Nanobody design against copper resistance protein C

The target was copper resistance protein C from Alteromonadaceae, possibly a single domain of it.

Target sequence: MRLLSVLLLMWSMTAAAHTHLTASVPADNAMLMKAPEALSLTYSAEVIMLNVTVTDSKGKKVPFGFKPVTKATSEFNWTLPTLKPDTYVVNWTIVGKDGHKVQKEYSFMVH

Starting nanobody, numbered sequentially like the target: QVQLVESGGGLVQAGASLRLSCAASGSTDSMTLAYLGWYRQAPGKQRELVAAIFGDATDANYADSVKGRFTISRDRAKNMVYLQMNSLKPEDTAVYYCNFLYLLDTKVYESWGQGTQVTVSS

A model of the two together, with the target as the first chain:
């Protein structure tokens, strides 16, 4: 029956295997009138955070005391130094319980 | 850095048990372990996760195909990781690799062993 075939295809497409970012502060594409005081990342499950960088438009890394930790958690927060007006790229790398590493980036602007 | 060596593979009949060992050496006193695990690769297939532990966690994550049959464990004092494999099936035939993801100072490293062959005959 054609309906059964369609249902099987939809089931094969619904498996979500990888952990992903669910929230960030600043948010992706945020345009801020004041420099943010903190960086916050929230994930769909507990992860090991392997790396986070914040980079300005000239490619210079912003130091904020990131250190990798071995404890899995779903929420991360760091205090940021005072950011000057610029566009910033946040690049993060995690490993989930399924052993997959995920690396992605997003950006925000400070006016 | 950390070097890994697997052992304990071999040829066994279906239904048998094997215990794989992974010996870690080198900078083991300086490392902070983020992730350790066993992977396997059968001929013509991609490497797949078998079992893993996050850092110092007591829970393990297992592939569905091995749940209830395989157990990962660690002896921290001996720098050893084990994979107890019970009720082996022909489908478990593969090269088994040990993997550490670890920190030295502030930098992340990854180490793999050379692999140990497991062959399960029917």
């Amino acid at each position: 029956m054609r309906l059964l075939s369609v249902l099987l295809l939809m089931w094969s497409m619904t498996a979500a295997a990888h952990t992903h970012l669910t929230a960030s502060v600043p948010a992706d594409n945020a345009m801020l009138m004041k420099a943010p005081e903190a960086l916050s990342l929230t994930y769909s499950a507990e992860v090991i955070m392997l790396n986070v960088t914040v980079t300005d438009s000239k490619g210079k890394k912003v130091p904020f005391g990131f250190k990798p930790v071995t404890k899995a958690t779903s929420e991360f927060n760091w205090t940021l130094p005072t950011l000057k007006p610029d566009t910033y790229v946040v690049n993060w790398t995690i490993v989930g319980k399924d052993g997959h590493k995920v690396q992605k980036e997003y950006s925000f602007m400070v006016h | 850095q950390v070097q890994l060596v697997e052992s304990g593979g071999g040829l066994v009949q279906a239904g048998a048990s094997l215990r794989l060992s992974c010996a870690a050496s080198g900078s083991t006193d300086s490392m902070t372990l983020a992730y350790l695990g066993w992977y396997r690769q059968a001929p013509g297939k991609q490497r797949e996760l078998v079992a893993a532990i996050f850092g110092d966690a007591t829970d393990a994550n297992y592939a569905d195909s091995v749940k209830g049959r395989f157990t990962i464990s660690r002896d921290r004092a001996k720098n050893m990781v084990y994979l107890q494999m019970n009720s082996l099936k022909p489908e478990d035939t593969a090269v088994y690799y040990c993997n550490f993801l670890y920190l030295l100072d502030t930098k992340v490293y990854e180490s793999w062993g050379q692999g140990t062959q497991v062959t399960v005959s029917s």

All structures and effects here were computed rather than measured, with each outcome drawn from a comparison of predicted interfaces.

The first trial paired Thr32Leu with Leu33Val in the binder's CDR1, and the thing to know is that it strengthened the predicted interaction. Thr32 had rested on target Thr70, whereas Leu32 lay against target Pro68, whose nonpolar ring plausibly suited it. Position 33 only grazed target Thr70 either way. Elsewhere, binder Asp56 gained a backbone hydrogen bond to that threonine, while binder Glu110 lost its salt bridge to target Lys101. Both substitutions were carried forward.

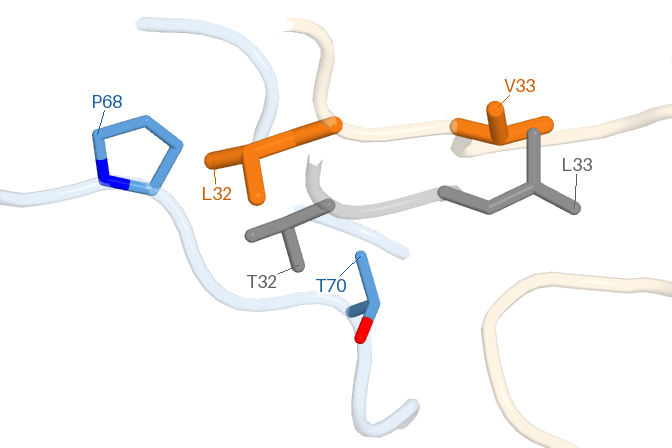
Thr32Leu and Leu33Val near target Pro68 and Thr70, with old side chains gray, new ones orange and target residues blue. In every panel, a dashed line is a polar contact in that particular model; the text goes by what most predictions agree on, which may be fewer bonds.

Leu32Ile with Thr58Pro was a predicted loss for binding. Ile32 gave up the contact with target Pro68 and merely brushed Thr70, perhaps because it branches closer to the backbone. Position 58 in CDR2 made no lasting contact in either form, though proline could have altered the loop. The incumbent stayed.

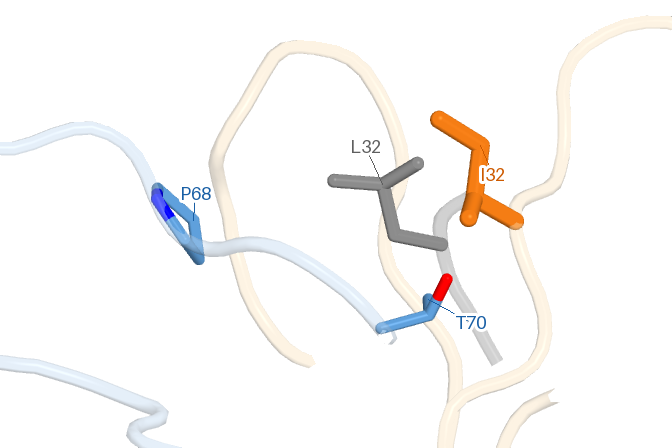
Leu32Ile beside target Pro68 and Thr70.

Binding-wise, the Val33Arg and Phe54Asn variant was severely impaired in the prediction, and was dropped. Phe54, in CDR2, had covered target Val47, Ile48, Ala72, Val95, Gly96 and Lys97. The variant could not be placed reliably, so its contacts were unknown. A small amide probably suited that largely nonpolar patch poorly, although the arginine may also have interfered.

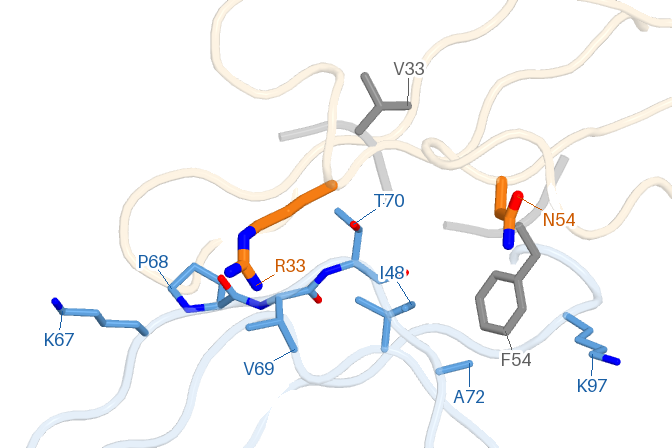
Phe54Asn and Val33Arg laid onto the earlier pose, near target Ile48, Pro68, Thr70, Ala72 and Lys97.

When the binder took on Asp56Glu and Leu103Val, its modelled engagement with the target was enhanced. Glu56 in CDR2 kept the hydrogen bonds to target Thr70 but lost the packing on Lys71, and Val103 in CDR3 met target Leu50 and Pro68 just as leucine had. The benefit may have been indirect, since binder Leu32 added contacts with target Val69 and Thr70, and binder Tyr35 with target Lys97. This variant became the incumbent.

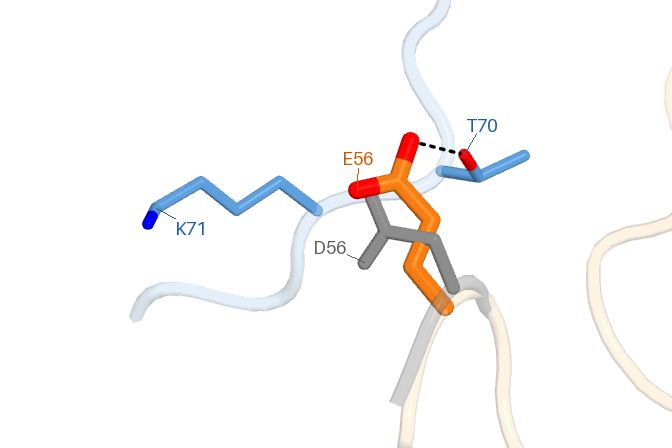
Asp56Glu beside target Thr70 and Lys71.

Judged against the incumbent, Phe54Leu with Leu101Met conferred essentially no change in predicted binding. Leu54 retained the phenylalanine's contacts except target Val47, while Met101 in CDR3 kept target Val95 and Lys101 but lost Leu50. Both remained sizeable and hydrophobic, which may explain the tolerance. Neither was adopted.

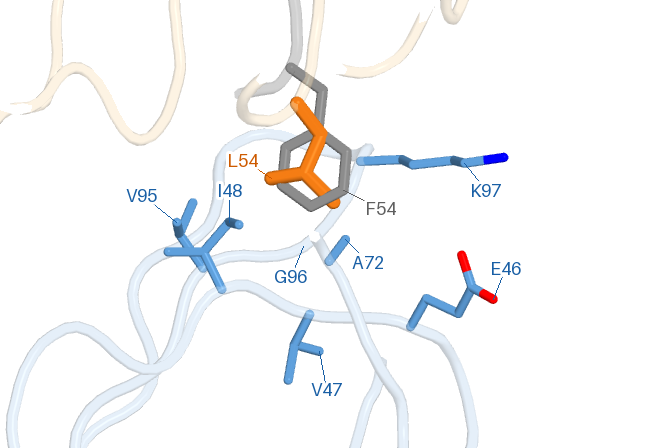
Phe54Leu among target Val47, Ile48, Ala72, Val95, Gly96 and Lys97.

The thing to know about Phe54Ser with Leu101Ile is that it greatly weakened the predicted interaction. No dependable pose emerged. Serine would have left much of the phenylalanine's patch uncovered, but the substitution at binder position 101 could not be cleared of blame, and both were discarded.

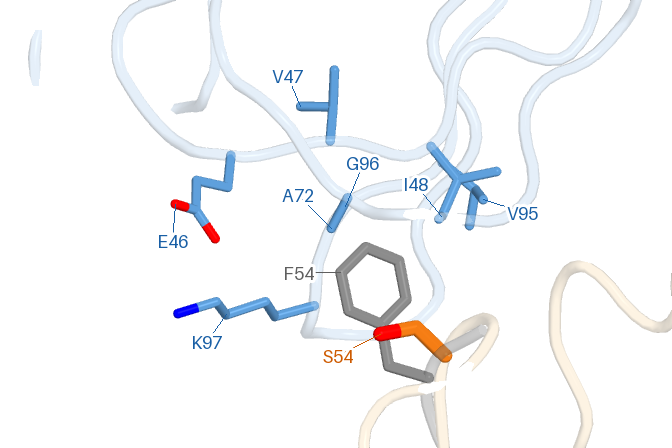
Phe54Ser with target Val47, Ile48, Ala72 and Val95 to Lys97.

Phe54Thr with Val103Ile was a large loss for computed binding. Thr54 reached only target Lys97, and binder Ala34 lost its contact with target Ile48. Ile103 preserved the valine's contacts with target Leu50 and Pro68, so the small polar residue at 54 was the likelier cause. The incumbent stood.

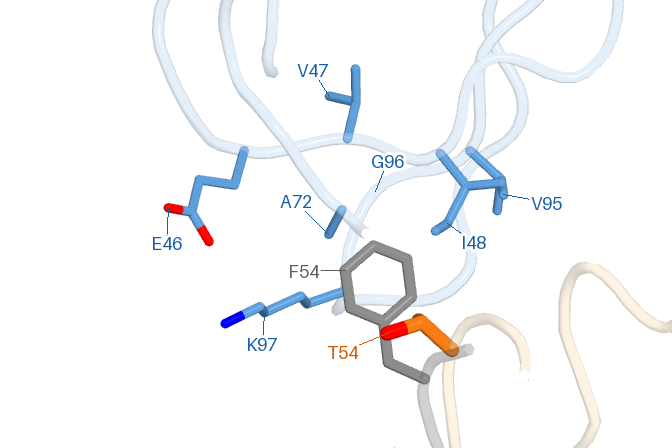
Phe54Thr with target Val47, Ile48, Ala72 and Val95 to Lys97.

In binding terms, the Tyr35Pro and Val103Ile variant was predicted to be badly impaired. Tyr35, in CDR1, had lain along target Val95, Lys97, Asp98 and Gly99, hydrogen bonding to the backbone of Lys97 and Gly99. Proline retained only Val95. The pose shifted, Ile103 lost target Leu50, and binder Glu56 lost its backbone bond to target Thr70. Proline may have both removed an anchor and distorted the chain. The pair was rejected.

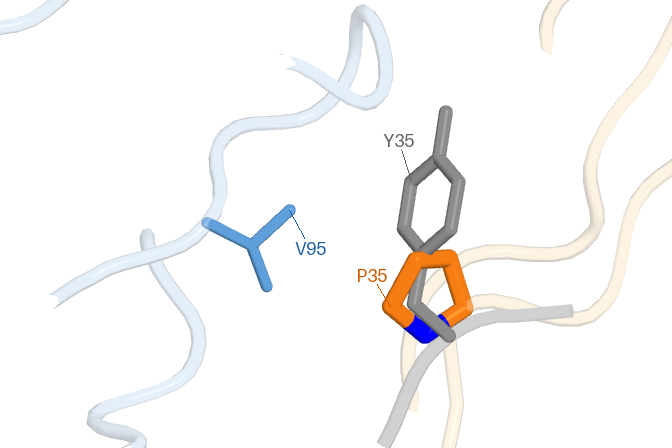
Tyr35Pro near target Val95, with the old binder laid onto the new pose.

With Tyr35Gly and Phe54Leu, the binder's expected engagement was impaired. Gly35 had no stable contact with the target, while Leu54 still covered target Ile48 and Val95 to Lys97. Because Leu54 had already appeared in a neutral pair, the missing tyrosine was the more plausible explanation. Neither was kept.

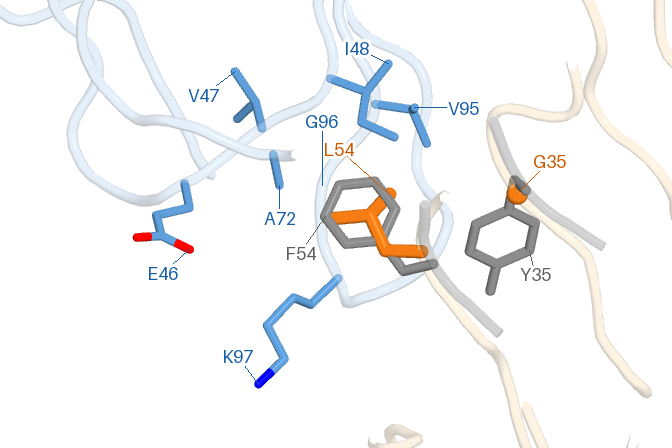
Phe54Leu and Tyr35Gly with target Val47, Ile48, Ala72 and Val95 to Lys97.

Relative to the incumbent, Tyr35Leu with Gly55Arg conferred sharply diminished predicted binding and was set aside. Leu35 touched only target Val95 and had no hydroxyl to offer the neighboring loop. Arg55 pressed on target Thr70, which glycine had only skimmed, and binder Leu32 lost target Val69 and Thr70. Crowding by arginine may have compounded the loss of tyrosine.

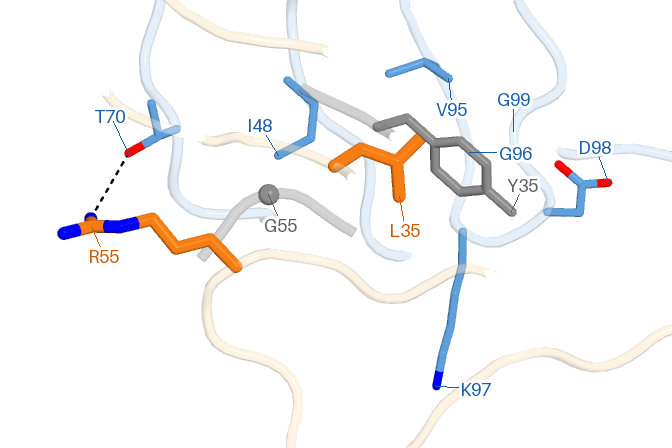
Tyr35Leu and Gly55Arg near target Ile48, Thr70 and Val95 to Gly99.

The point to note about Ala34Leu with Phe54Leu is that it left the predicted interaction about the same. Leu34 in CDR1 extended the alanine's contact with target Ile48 to Pro68 and Thr70. However, Leu54 lost target Val47 and Val95, and binder Tyr35 lost target Lys97 and Asp98. The gains and losses may have cancelled, and the incumbent remained.

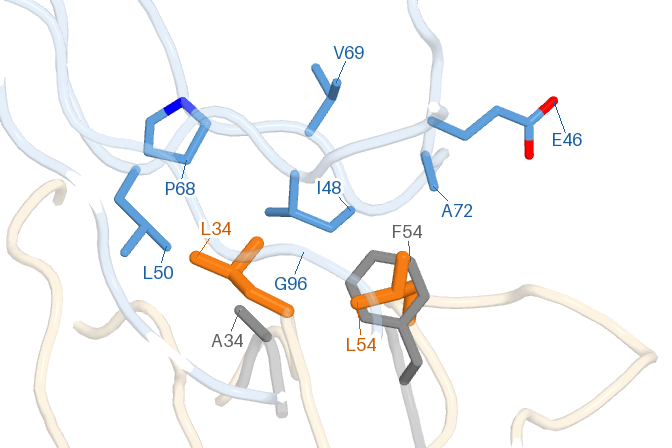
Phe54Leu and Ala34Leu near target Ile48, Leu50, Pro68, Ala72 and Gly96.

Gly55Ala with Leu101Thr was a heavy predicted loss for binding, leaving no trustworthy pose. Binder Gly55 had sat close to target Ile48 and Thr70, and may have supplied clearance or backbone flexibility. Threonine also offered less nonpolar surface than leucine to target Leu50 and Val95. The causes could not be separated, and neither substitution went forward.

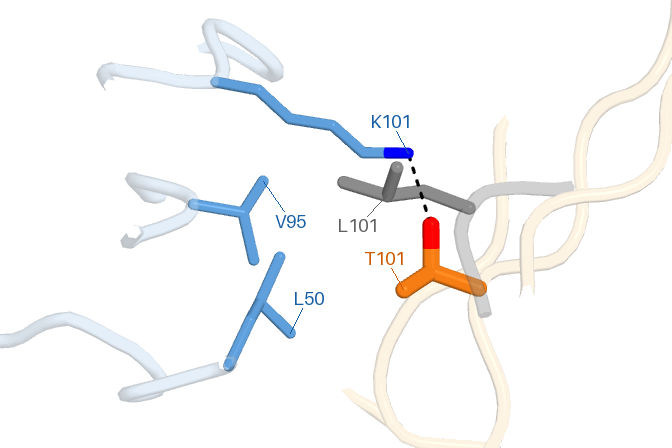
Leu101Thr near target Leu50, Val95 and Lys101.

As for binding, the Tyr35Phe and Phe54Met variant was impaired in the model. Phe35 still met target Val95, Asp98 and Gly99, but lacked the hydroxyl and its hydrogen bonds. Met54 lost target Ile48 and Val95, and binder Glu56 lost a hydrogen bond to target Thr70. Either substitution could have been responsible, and the incumbent held.

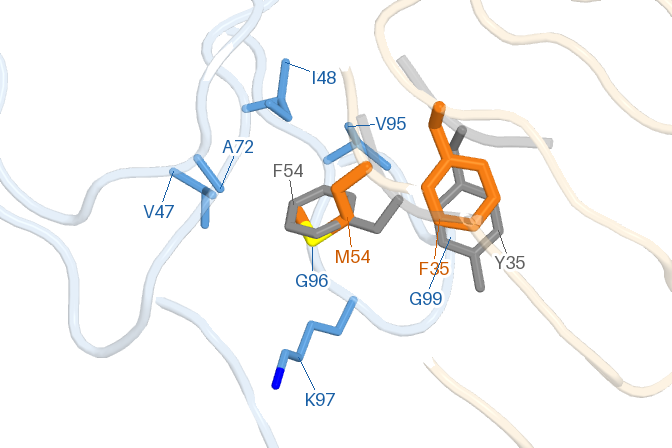
Phe54Met and Tyr35Phe near target Ile48, Ala72, Val95, Lys97 and Gly99.

Once the binder took on Ala34Tyr and Leu101Ile, its predicted engagement was drastically impaired, with no reliable placement on the target. The space beside target Ile48 had accepted alanine and leucine but may have been too tight for tyrosine. The isoleucine's share was again unresolved, and the pair was abandoned.

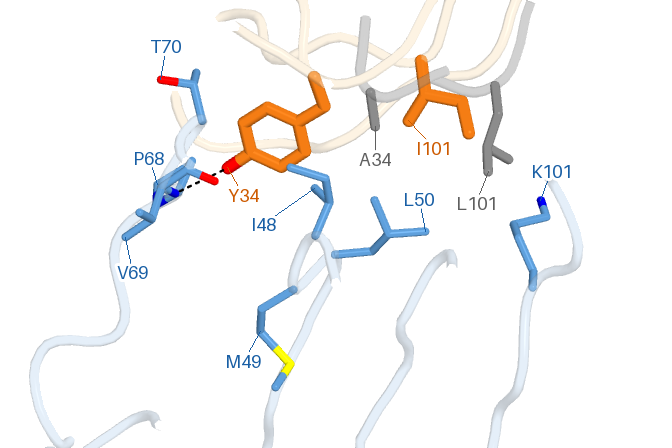
Ala34Tyr and Leu101Ile near target Ile48, Leu50, Pro68, Thr70 and Lys101.

Compared with the incumbent, Phe54Tyr with Leu101Ile conferred improved predicted binding. Tyr54 kept the ring's packing, apart from target Val47, and added hydrogen bonds to the backbone of target Ile48 and Val95. Ile101 made only glancing contacts where leucine had packed, but binder Val108 reached target Thr93 and binder Glu110 regained its salt bridge to target Lys101. The new hydroxyl was a plausible source of the gain, though it was never tested alone. Isoleucine was evidently tolerable here, which pointed toward its partners in the earlier losses. Both substitutions entered the incumbent.

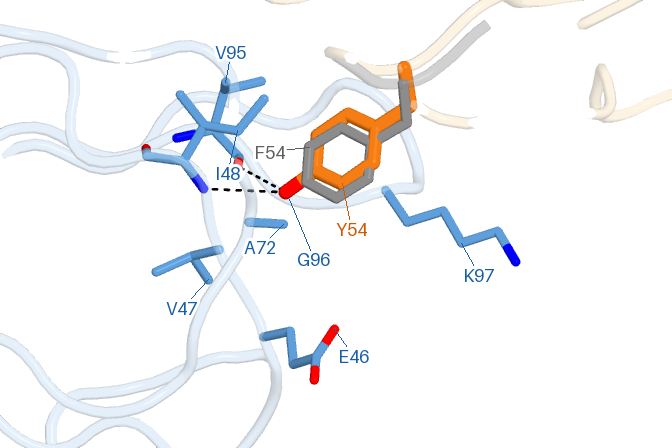
Phe54Tyr among target Val47, Ile48, Ala72, Val95, Gly96 and Lys97.

The thing to know about Tyr35Asn with Thr106Leu is that it weakened the modelled interaction. Tyr35 had packed against target Asp98 and Gly99, whereas the shorter asparagine only brushed Val95 and Gly99. In CDR3, position 106 exchanged a faint contact with target Asn51 for packing on Pro68, and binder Asn61 gained a hydrogen bond to the backbone of target Lys97. These additions apparently did not make up for the ring, and the incumbent was retained.

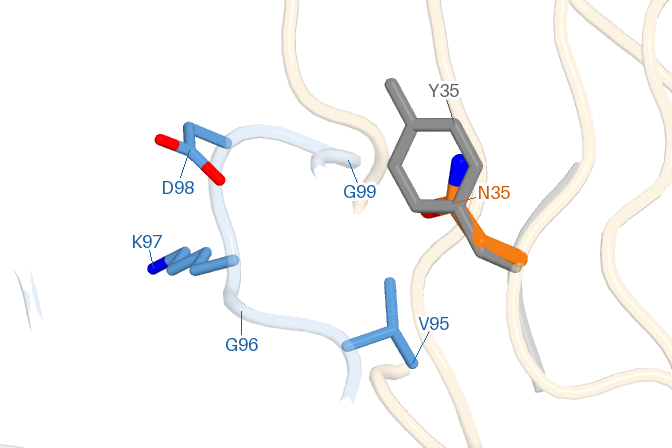
Tyr35Asn beside target Val95 to Gly99.

The best design overall carried Thr32Leu, Leu33Val, Phe54Tyr, Asp56Glu, Leu101Ile and Leu103Val. It had a confidently modelled interface and was predicted to bind far better than the start.

Final sequence: QVQLVESGGGLVQAGASLRLSCAASGSTDSMLVAYLGWYRQAPGKQRELVAAIYGEATDANYADSVKGRFTISRDRAKNMVYLQMNSLKPEDTAVYYCNFIYVLDTKVYESWGQGTQVTVSS

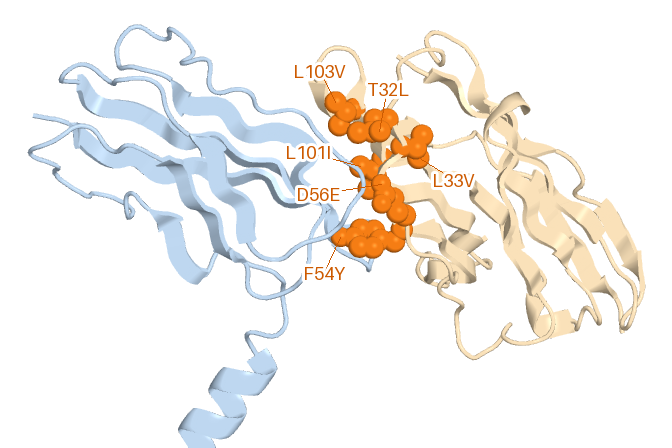
The final complex, with the target pale blue, the binder pale orange and side chains that differ from the start as orange spheres.

For this target, the predictions favored a large hydrophobic side chain at binder position 54, over target Ile48, Ala72 and Val95 to Lys97. The best design had tyrosine there, which also bonded to the target backbone. They favored tyrosine at binder position 35 too, against target Asp98 and Gly99, as every variant replacing it fared worse. Around this core, they favored binder Leu32 and Val103 on target Pro68 and its nonpolar surroundings, Glu56 hydrogen bonding to target Thr70, a hydrophobic residue at 101, and Val108 and Glu110 meeting target Lys101. They disfavored small polar residues at binder position 54, tyrosine at 34 and replacement of Gly55. Since every trial combined two substitutions, these preferences for individual positions remained inferences.